# Nanobody mutations against a bacterial AMP-binding protein

Our target is an AMP-binding protein from Chitinophaga sp. GbtcB8, possibly a single domain of it.

Target sequence: MLTYRQLDEHANRLAHYLQTKYSVGNGVLVGIFQERSEWQVISILGIMKAGAAYVPVDPAYPQERIRYILSDSDLRVLLDEAALSQFREELADYPVTALPRTLQPD

Starting nanobody: QVKLQESGGGLVQPGESLTLSCAVSVRTFPNFVYGWYRQAPGKQREMVASITGGGSTNYLDSVKGRFTVSRDNTKNTVKLQMNSLKPEDTAIYYCNAGYDSRGVDLDYWGQGTQVTVSS

Predicted starting complex, target first:
Amino acid sequence: MLTYRQLDEHANRLAHYLQTKYSVGNGVLVGIFQERSEWQVISILGIMKAGAAYVPVDPAYPQERIRYILSDSDLRVLLDEAALSQFREELADYPVTALPRTLQPD
Amino acid sequence: QVKLQESGGGLVQPGESLTLSCAVSVRTFPNFVYGWYRQAPGKQREMVASITGGGSTNYLDSVKGRFTVSRDNTKNTVKLQMNSLKPEDTAIYYCNAGYDSRGVDLDYWGQGTQVTVSS
């Protein structure tokens, strides 16, 4: 079980990761294609902290609906299980501190 | 919709090099596994090289050591460096983007670019 501080720190790291790796920021959409977990919460927070919006893709949807969403969306990146695994391998490379306020959308 | 556009094909002499490039359109995301496939007349399309989101590569045995696949997720491009080209490498080369997770699959192909190595 992660503490609130740990969730916030992971979300800050994810925000930095998204900005650095994928140029995620204001006006960008990031998909979330994950089972429920603390990492889903971290993903939502990290995307918002990066100044972007998230698009949930529920694994319980019919596969054709998921396929349509993924094929017709303007997603910069999809945070699925493979993407999370890659991020966790690089976790220590990113700061736990929040992004500068001047870069965050109002 | 994902669109793939190959470039860099042409006519070359044996032993020469070519670099193929695949530009992925504005809806590209880095989660795809990209591949280069080729098809010679009268033959089945075969995988030549692939690269995952994490950077893992796989190659057809006959091109190992000669071909190198790479990807640049910031420029949304995939490249195939082809060195020491042989007449048997003559084919139409296709860029492919595939995604397969949790029973959901997406599969996109470019129109192909001709590579001809003189005999």
């Amino acid at each position: 079980m992660l503490t609130y501080r740990q969730l916030d720190e992971h979300a800050n790291r994810l925000a930095h990761y998204l900005q650095t790796k994928y140029s995620v920021g204001n006006g960008v959409l990031v998909g979330i294609f994950q089972e429920r977990s603390e990492w889903q919460v971290i993903s939502i927070l990290g995307i918002m902290k990066a100044g972007a919006a998230y698009v949930p893709v529920d694994p319980a949807y019919p596969q054709e609906r998921i396929r349509y969403i993924l094929s017709d969306s303007d997603l910069r990146v999809l945070l699925d299980e493979a993407a999370l695994s890659q991020f966790r391998e690089e976790l220590a490379d990113y700061p736990v501190t929040a992004l500068p306020r001047t870069l965050q959308p109002d | 919709q994902v669109k793939l556009q190959e470039s860099g094909g042409g006519l070359v002499q044996p032993g020469e090099s070519l670099t193929l490039s695949c530009a992925v359109s504005v809806r590209t995301f880095p989660n795809f596994v990209y591949g280069w496939y080729r098809q010679a007349p009268g033959k089945q399309r075969e995988m030549v090289a692939s690269i995952t989101g994490g950077g893992s590569t796989n190659y057809l045995d006959s091109v190992k050591g000669r071909f190198t696949v790479s990807r640049d997720n910031t420029k949304n491009t995939v490249k195939l460096q082809m060195n020491s080209l042989k007449p048997e490498d003559t084919a139409i080369y296709y860029c492919n983007a595939g995604y397969d997770s949790r029973g959901v699959d997406l599969d996109y192909w470019g129109q192909g670019t001709q590579v001809t190595v003189s005999s």

Every structure here is modeled, and every verdict on binding is a prediction from the modeled interface, not a measurement.

1. We begin with R102F and V104T in the nanobody's CDR3 loop. Arg102 lies against the target's Phe33 and Pro59 and forms a salt bridge with its Glu35, while Val104 rests on target helix residues Gln63, Ile66 and Arg67. The calculation disfavors this variant. It yields no reliable pose, so we can only suspect the lost charge pair or the more polar threonine.

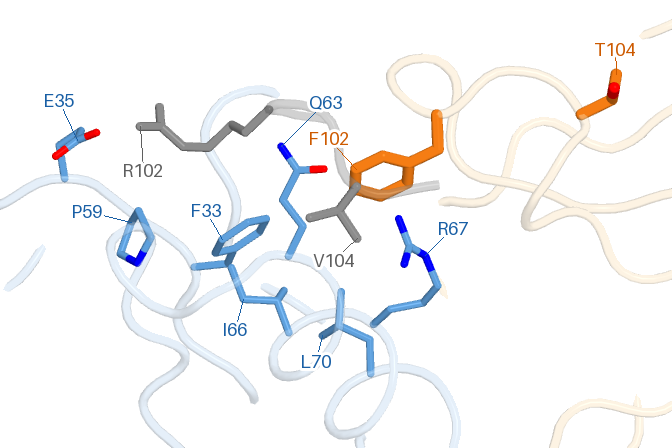
R102F and V104T overlaid on the earlier pose near target Phe33, Glu35 and Ile66, with old side chains gray, new ones orange and target residues blue. The close-ups each come from a single predicted structure, whose polar contacts are dashed; the text goes by what most predictions agree on, which may be fewer bonds.

2. Next come P30L, V104F, D105N and Y108N. Pro30, in CDR1, contacts target Tyr22 and Val77, and Val104 sits on the helix. The backbone of Asp105 hydrogen-bonds to target Arg67, and Tyr108 grazes target Ser71. This set is also disfavored. The binder cannot be placed with confidence, leaving the cause open.

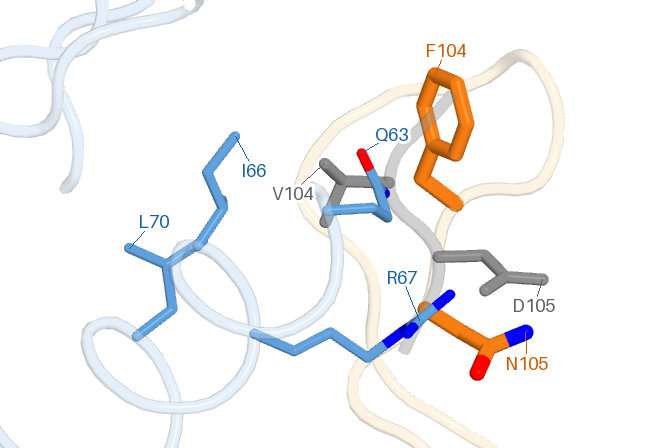
V104F and D105N beside target Gln63, Ile66, Arg67 and Leu70.

3. Now take R27E and L106R. Arg27 makes a salt bridge with target Asp74, and Leu106 leans on target Arg67 and Leu70. The pair is strongly disfavored. We have no dependable pose, but repulsion is plausible, since each mutation would put like charges together.

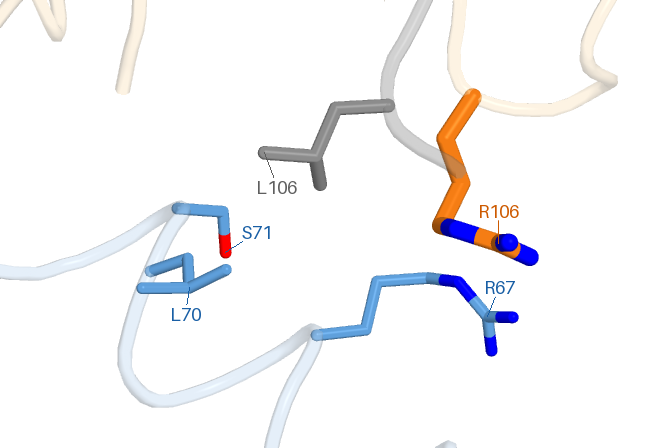
L106R overlaid on the earlier pose, near target Arg67, Leu70 and Ser71.

4. Still on the starting design, we have P30F, at the contact with target Tyr22 and Val77, and V104I, at the contact with target Gln63, Ile66 and Arg67. The calculation favors this variant, and both mutations carry forward. Phe30 keeps proline's partners and adds target Arg76, through packing and a hydrogen bond between backbones. Ile104 reaches target Phe33, and the binder's Phe29 settles against target Leu75 and Val77. Larger nonpolar side chains probably fill these surfaces better, and replacing proline frees a backbone NH, though we cannot divide the credit.

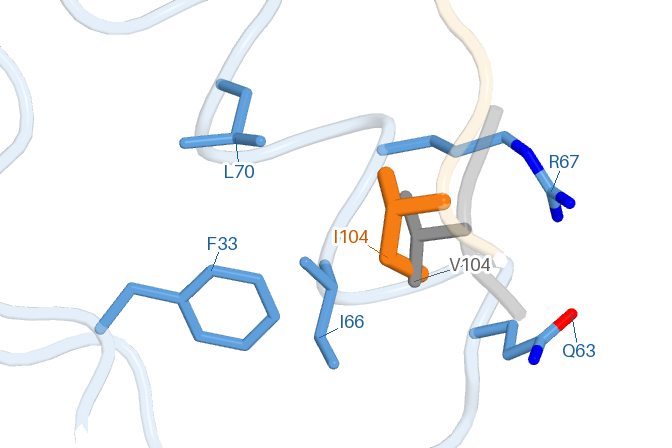
V104I among target Phe33, Gln63, Ile66 and Arg67.

5. To that design we add R27P, G103V, D105E and L106R. Arg27 pairs with target Asp74. Along the target helix, Gly103 brushes Gln63 and Arg67, Asp105 brushes Arg67, and Leu106 covers Arg67 and Leu70. The result is heavily disfavored, with no trustworthy pose. Losing the salt bridge and bringing two arginines together are both possible causes.

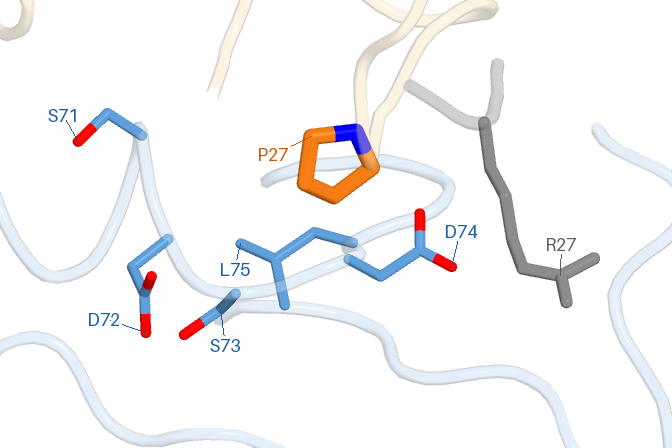
R27P overlaid on the earlier pose, by target Ser73, Asp74 and Leu75.

6. Consider R27E, T28Q, N31E and L106E. Arg27 again starts beside target Asp74, and Leu106 on the helix. Thr28 skims target Leu75 and Arg76, while Asn31 lies against target Leu78 and hydrogen-bonds to its backbone. The calculation disfavors this by a wide margin. The placement is uncertain, but three new glutamates may suit a surface bearing Asp74 and Asp80 poorly.

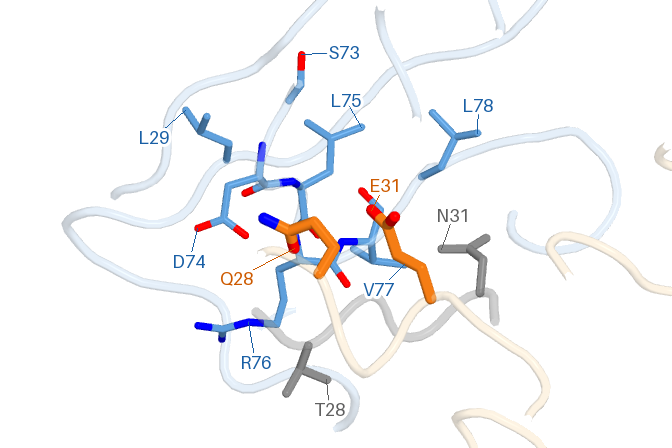
N31E and T28Q overlaid on the earlier pose, along target Leu75, Arg76, Val77 and Leu78.

7. This variant combines T28F, F32Y, D100R and G103Y. Thr28 lightly touches target Leu75 and Arg76, as Gly103 does target Gln63 and Arg67. Phe32 and Asp100 have no steady partner. The combination is favored and becomes the best design so far. Tyr103 takes over from the binder's Arg102 against target Phe33, Glu35 and Pro59. It also hydrogen-bonds to target Glu35 and Glu81 and, through its backbone, to target Gln63. A ring tipped with a hydroxyl seems well matched to this partly nonpolar, partly acidic patch. The other new residues make little or no contact, but may still contribute.

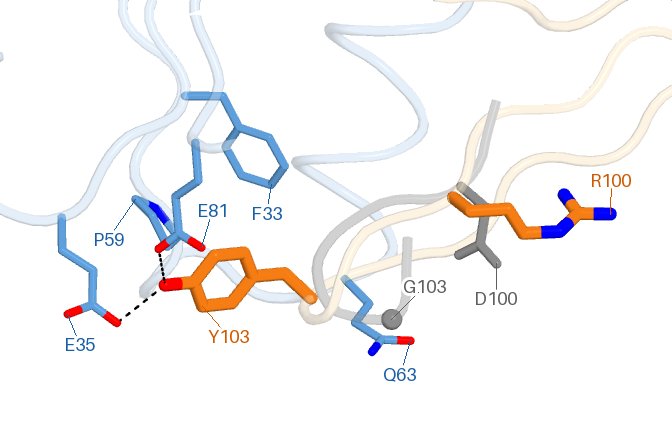
G103Y and D100R, with target Phe33, Glu35, Pro59, Gln63 and Glu81.

8. What about N31R and D105W? Asn31 holds the backbone of target Leu78, and Asp105 only grazes target Arg67. Together they are strongly disfavored. Arg31 gains a salt bridge with target Asp80 but gives up the bond to Leu78, and Trp105 finds no lasting contact. The binder's Phe30 also loses its backbone bond to target Arg76, and CDR1 packing on target Val77 loosens. Apparently a new charge pair need not repay a disturbed loop.

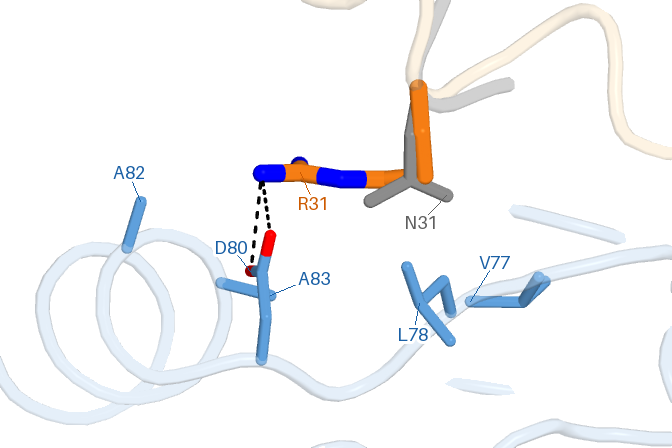
N31R near target Val77, Leu78 and Asp80.

9. We turn to Y99S and L106F. Tyr99 rests on target Leu78 and hydrogen-bonds to target Asp80, while Leu106 meets target Arg67 and Leu70. The calculation sharply disfavors the variant and settles on no clear pose. Serine is probably too short to do tyrosine's job, and phenylalanine might crowd the helix.

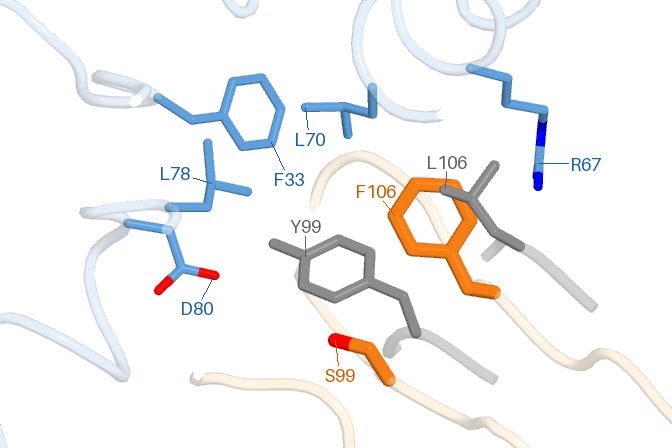
Y99S and L106F with target Arg67, Leu70, Leu78 and Asp80.

10. Here N31R is paired with S101V. Asn31 has its bond to target Leu78, and Ser101 just reaches target Phe33. This variant is heavily disfavored, and its pose is unreliable. Two poor results sharing Arg31 cast suspicion on that long side chain, although neither tests it alone.

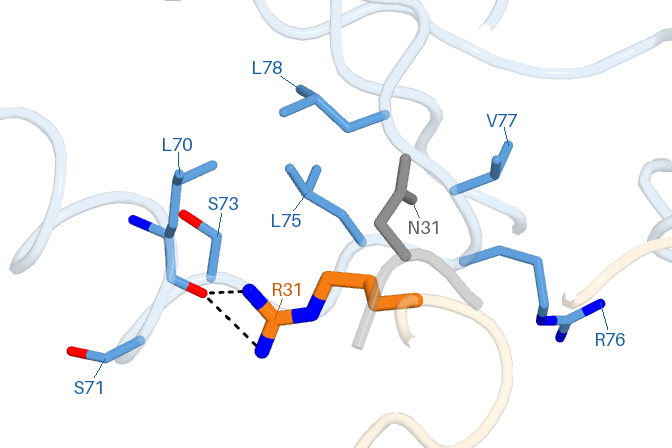
N31R with target Leu75, Arg76, Val77 and Leu78.

11. Next are Y34L in CDR1 and G54D in CDR2, where neither original residue touches the target steadily. The calculation favors the pair, so we keep both. Leu34 makes no steady contact, and Asp54 merely brushes target Gln86. Elsewhere, the binder's Phe28 gains packing against target Leu70 and Leu75 and a backbone hydrogen bond with the latter, while its neighbor Phe29 loses packing. The mutated residues' own contacts do not explain the gain, which may come from CDR1 settling differently.

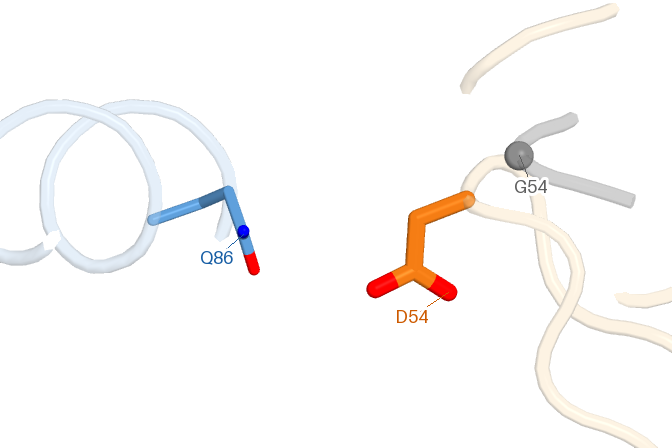
G54D beside target Gln86.

12. From there we try D54P and Y99N. Asp54 is at the edge of target Gln86, while Tyr99 lies across target Leu78 and Asp80, hydrogen-bonding to the latter. The variant is disfavored by a large margin. Pro54 fits against Gln86, but Asn99 hardly reaches Asp80, and the binder's Arg102 loses a salt bridge with target Glu81. As with serine, the likely trouble is losing tyrosine's ring and reach.

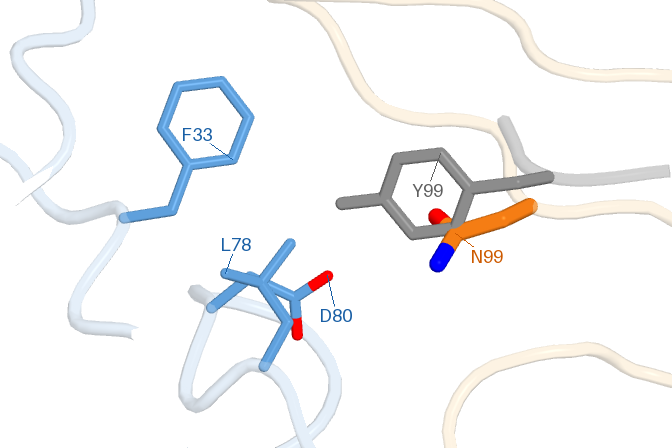
Y99N near target Phe33, Leu78 and Asp80.

13. Now come F28I and N31S. Phe28 nestles among target Leu70, Leu75, Val77 and Leu78 and bonds to the backbone of Leu75, as Asn31 does to that of Leu78. The calculation strongly disfavors the change. Ile28 keeps the same nonpolar partners and CDR3 even gains packing, but both hydrogen bonds disappear. This suggests that nonpolar contact cannot replace a hold on the target's backbone.

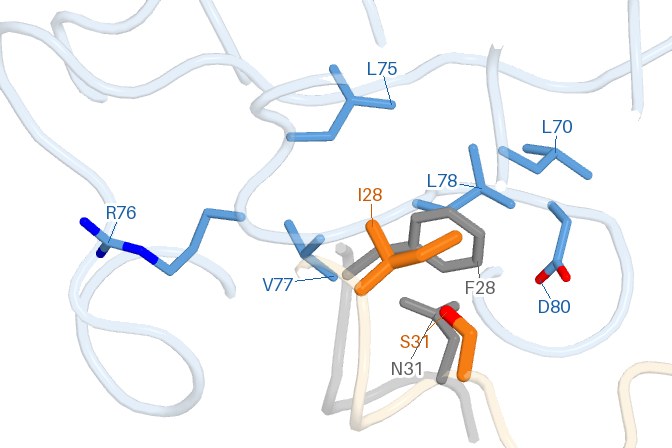
F28I and N31S against target Leu70, Leu75, Val77 and Leu78.

14. Take T52S and D105E. Thr52 has no stable contact, and Asp105 skims target Arg67. The calculation is essentially indifferent, so the best design so far stands. Ser52 still lacks a partner, while Glu105 hydrogen-bonds to Arg67 through its backbone. These conservative changes are probably tolerated because neither side chain does much at the interface.

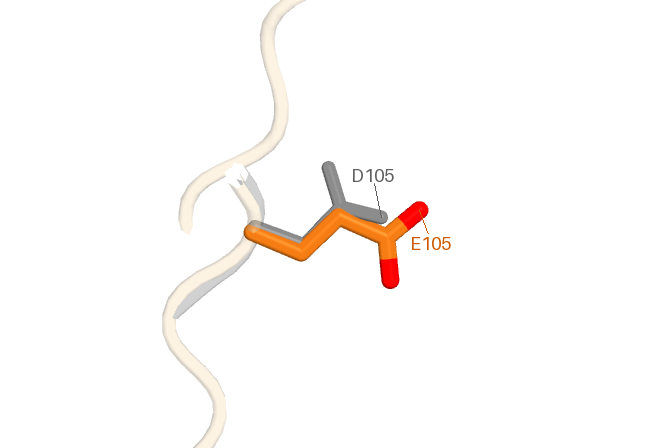
D105E, with no target residue near enough to be drawn.

15. We move to F28L and I104N. Phe28 occupies the nonpolar patch around target Leu75, and Ile104 contacts target Phe33, Ile66 and Arg67. This pair is sharply disfavored. Without a credible pose, we can only infer a cost from shrinking one nonpolar anchor and making another polar.

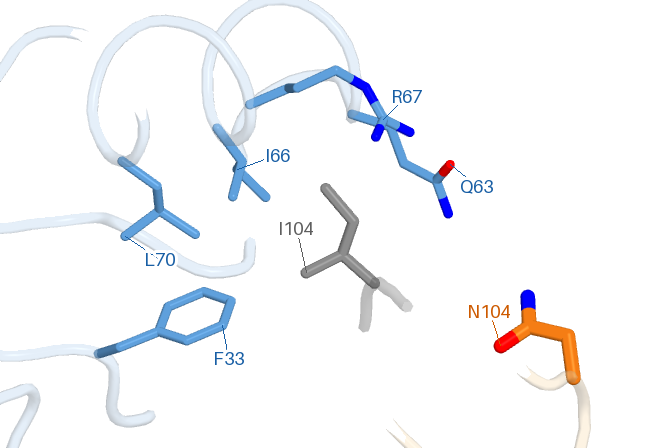
I104N overlaid on the earlier pose, among target Phe33, Ile66 and Arg67.

16. This variant carries F29M, F30K, S101L and L106M. Phe29 grazes target Arg76, and Ser101 grazes target Phe33. Phe30 presses on target Tyr22 and Arg76, and Leu106 on target Arg67. The calculation heavily disfavors it and leaves the pose unresolved. Lysine in place of a ring beside Arg76 is one plausible cause.

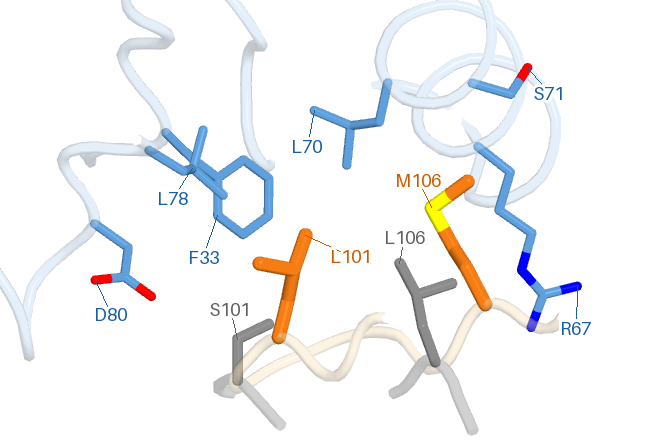
L106M and S101L with target Phe33, Arg67 and Leu70.

The best design overall is variant 11, which the calculation strongly favors over the start, and its predicted interface is confident. It carries T28F, P30F, F32Y, Y34L, G54D, D100R, G103Y and V104I.

Final sequence: QVKLQESGGGLVQPGESLTLSCAVSVRFFFNYVLGWYRQAPGKQREMVASITGDGSTNYLDSVKGRFTVSRDNTKNTVKLQMNSLKPEDTAIYYCNAGYRSRYIDLDYWGQGTQVTVSS

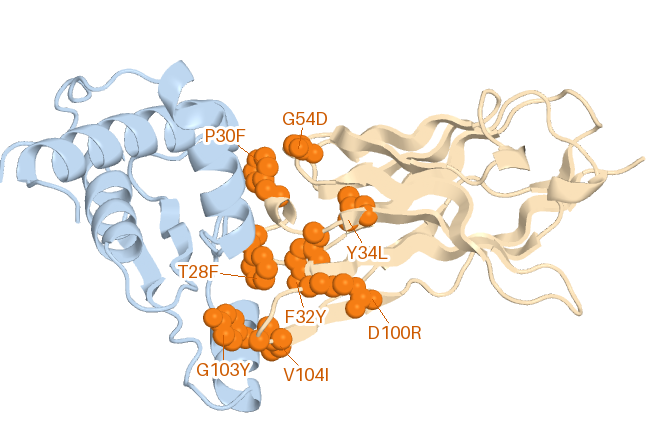
The final complex, with the target pale blue, the binder pale orange and side chains that differ from the start as orange spheres.

So what does this target want? In CDR1, the predictions favor a positive Arg27 opposite target Asp74, an aromatic Phe28 on the patch around target Leu75, and another ring, Phe30, against target Tyr22 and Arg76. They also favor hydrogen bonds to the target's backbone, from the main chain of Phe28 and from the small, polar Asn31.

In CDR3, they favor tyrosines at 99 and 103, where nonpolar surface adjoins target acids: Asp80 for the first, Glu35 and Glu81 for the second. Arg102 supplies a positive partner for target Glu81, and the aliphatic Ile104 and Leu106 cover the target helix.

Because the mutations always come in groups, these individual preferences remain inferences. With that caution, the predictions argue against like charges facing target Asp74 or Arg67, short side chains at binder position 99, polar ones at 104 or 106, and trading CDR1's hold on the target backbone for a new salt bridge or extra packing.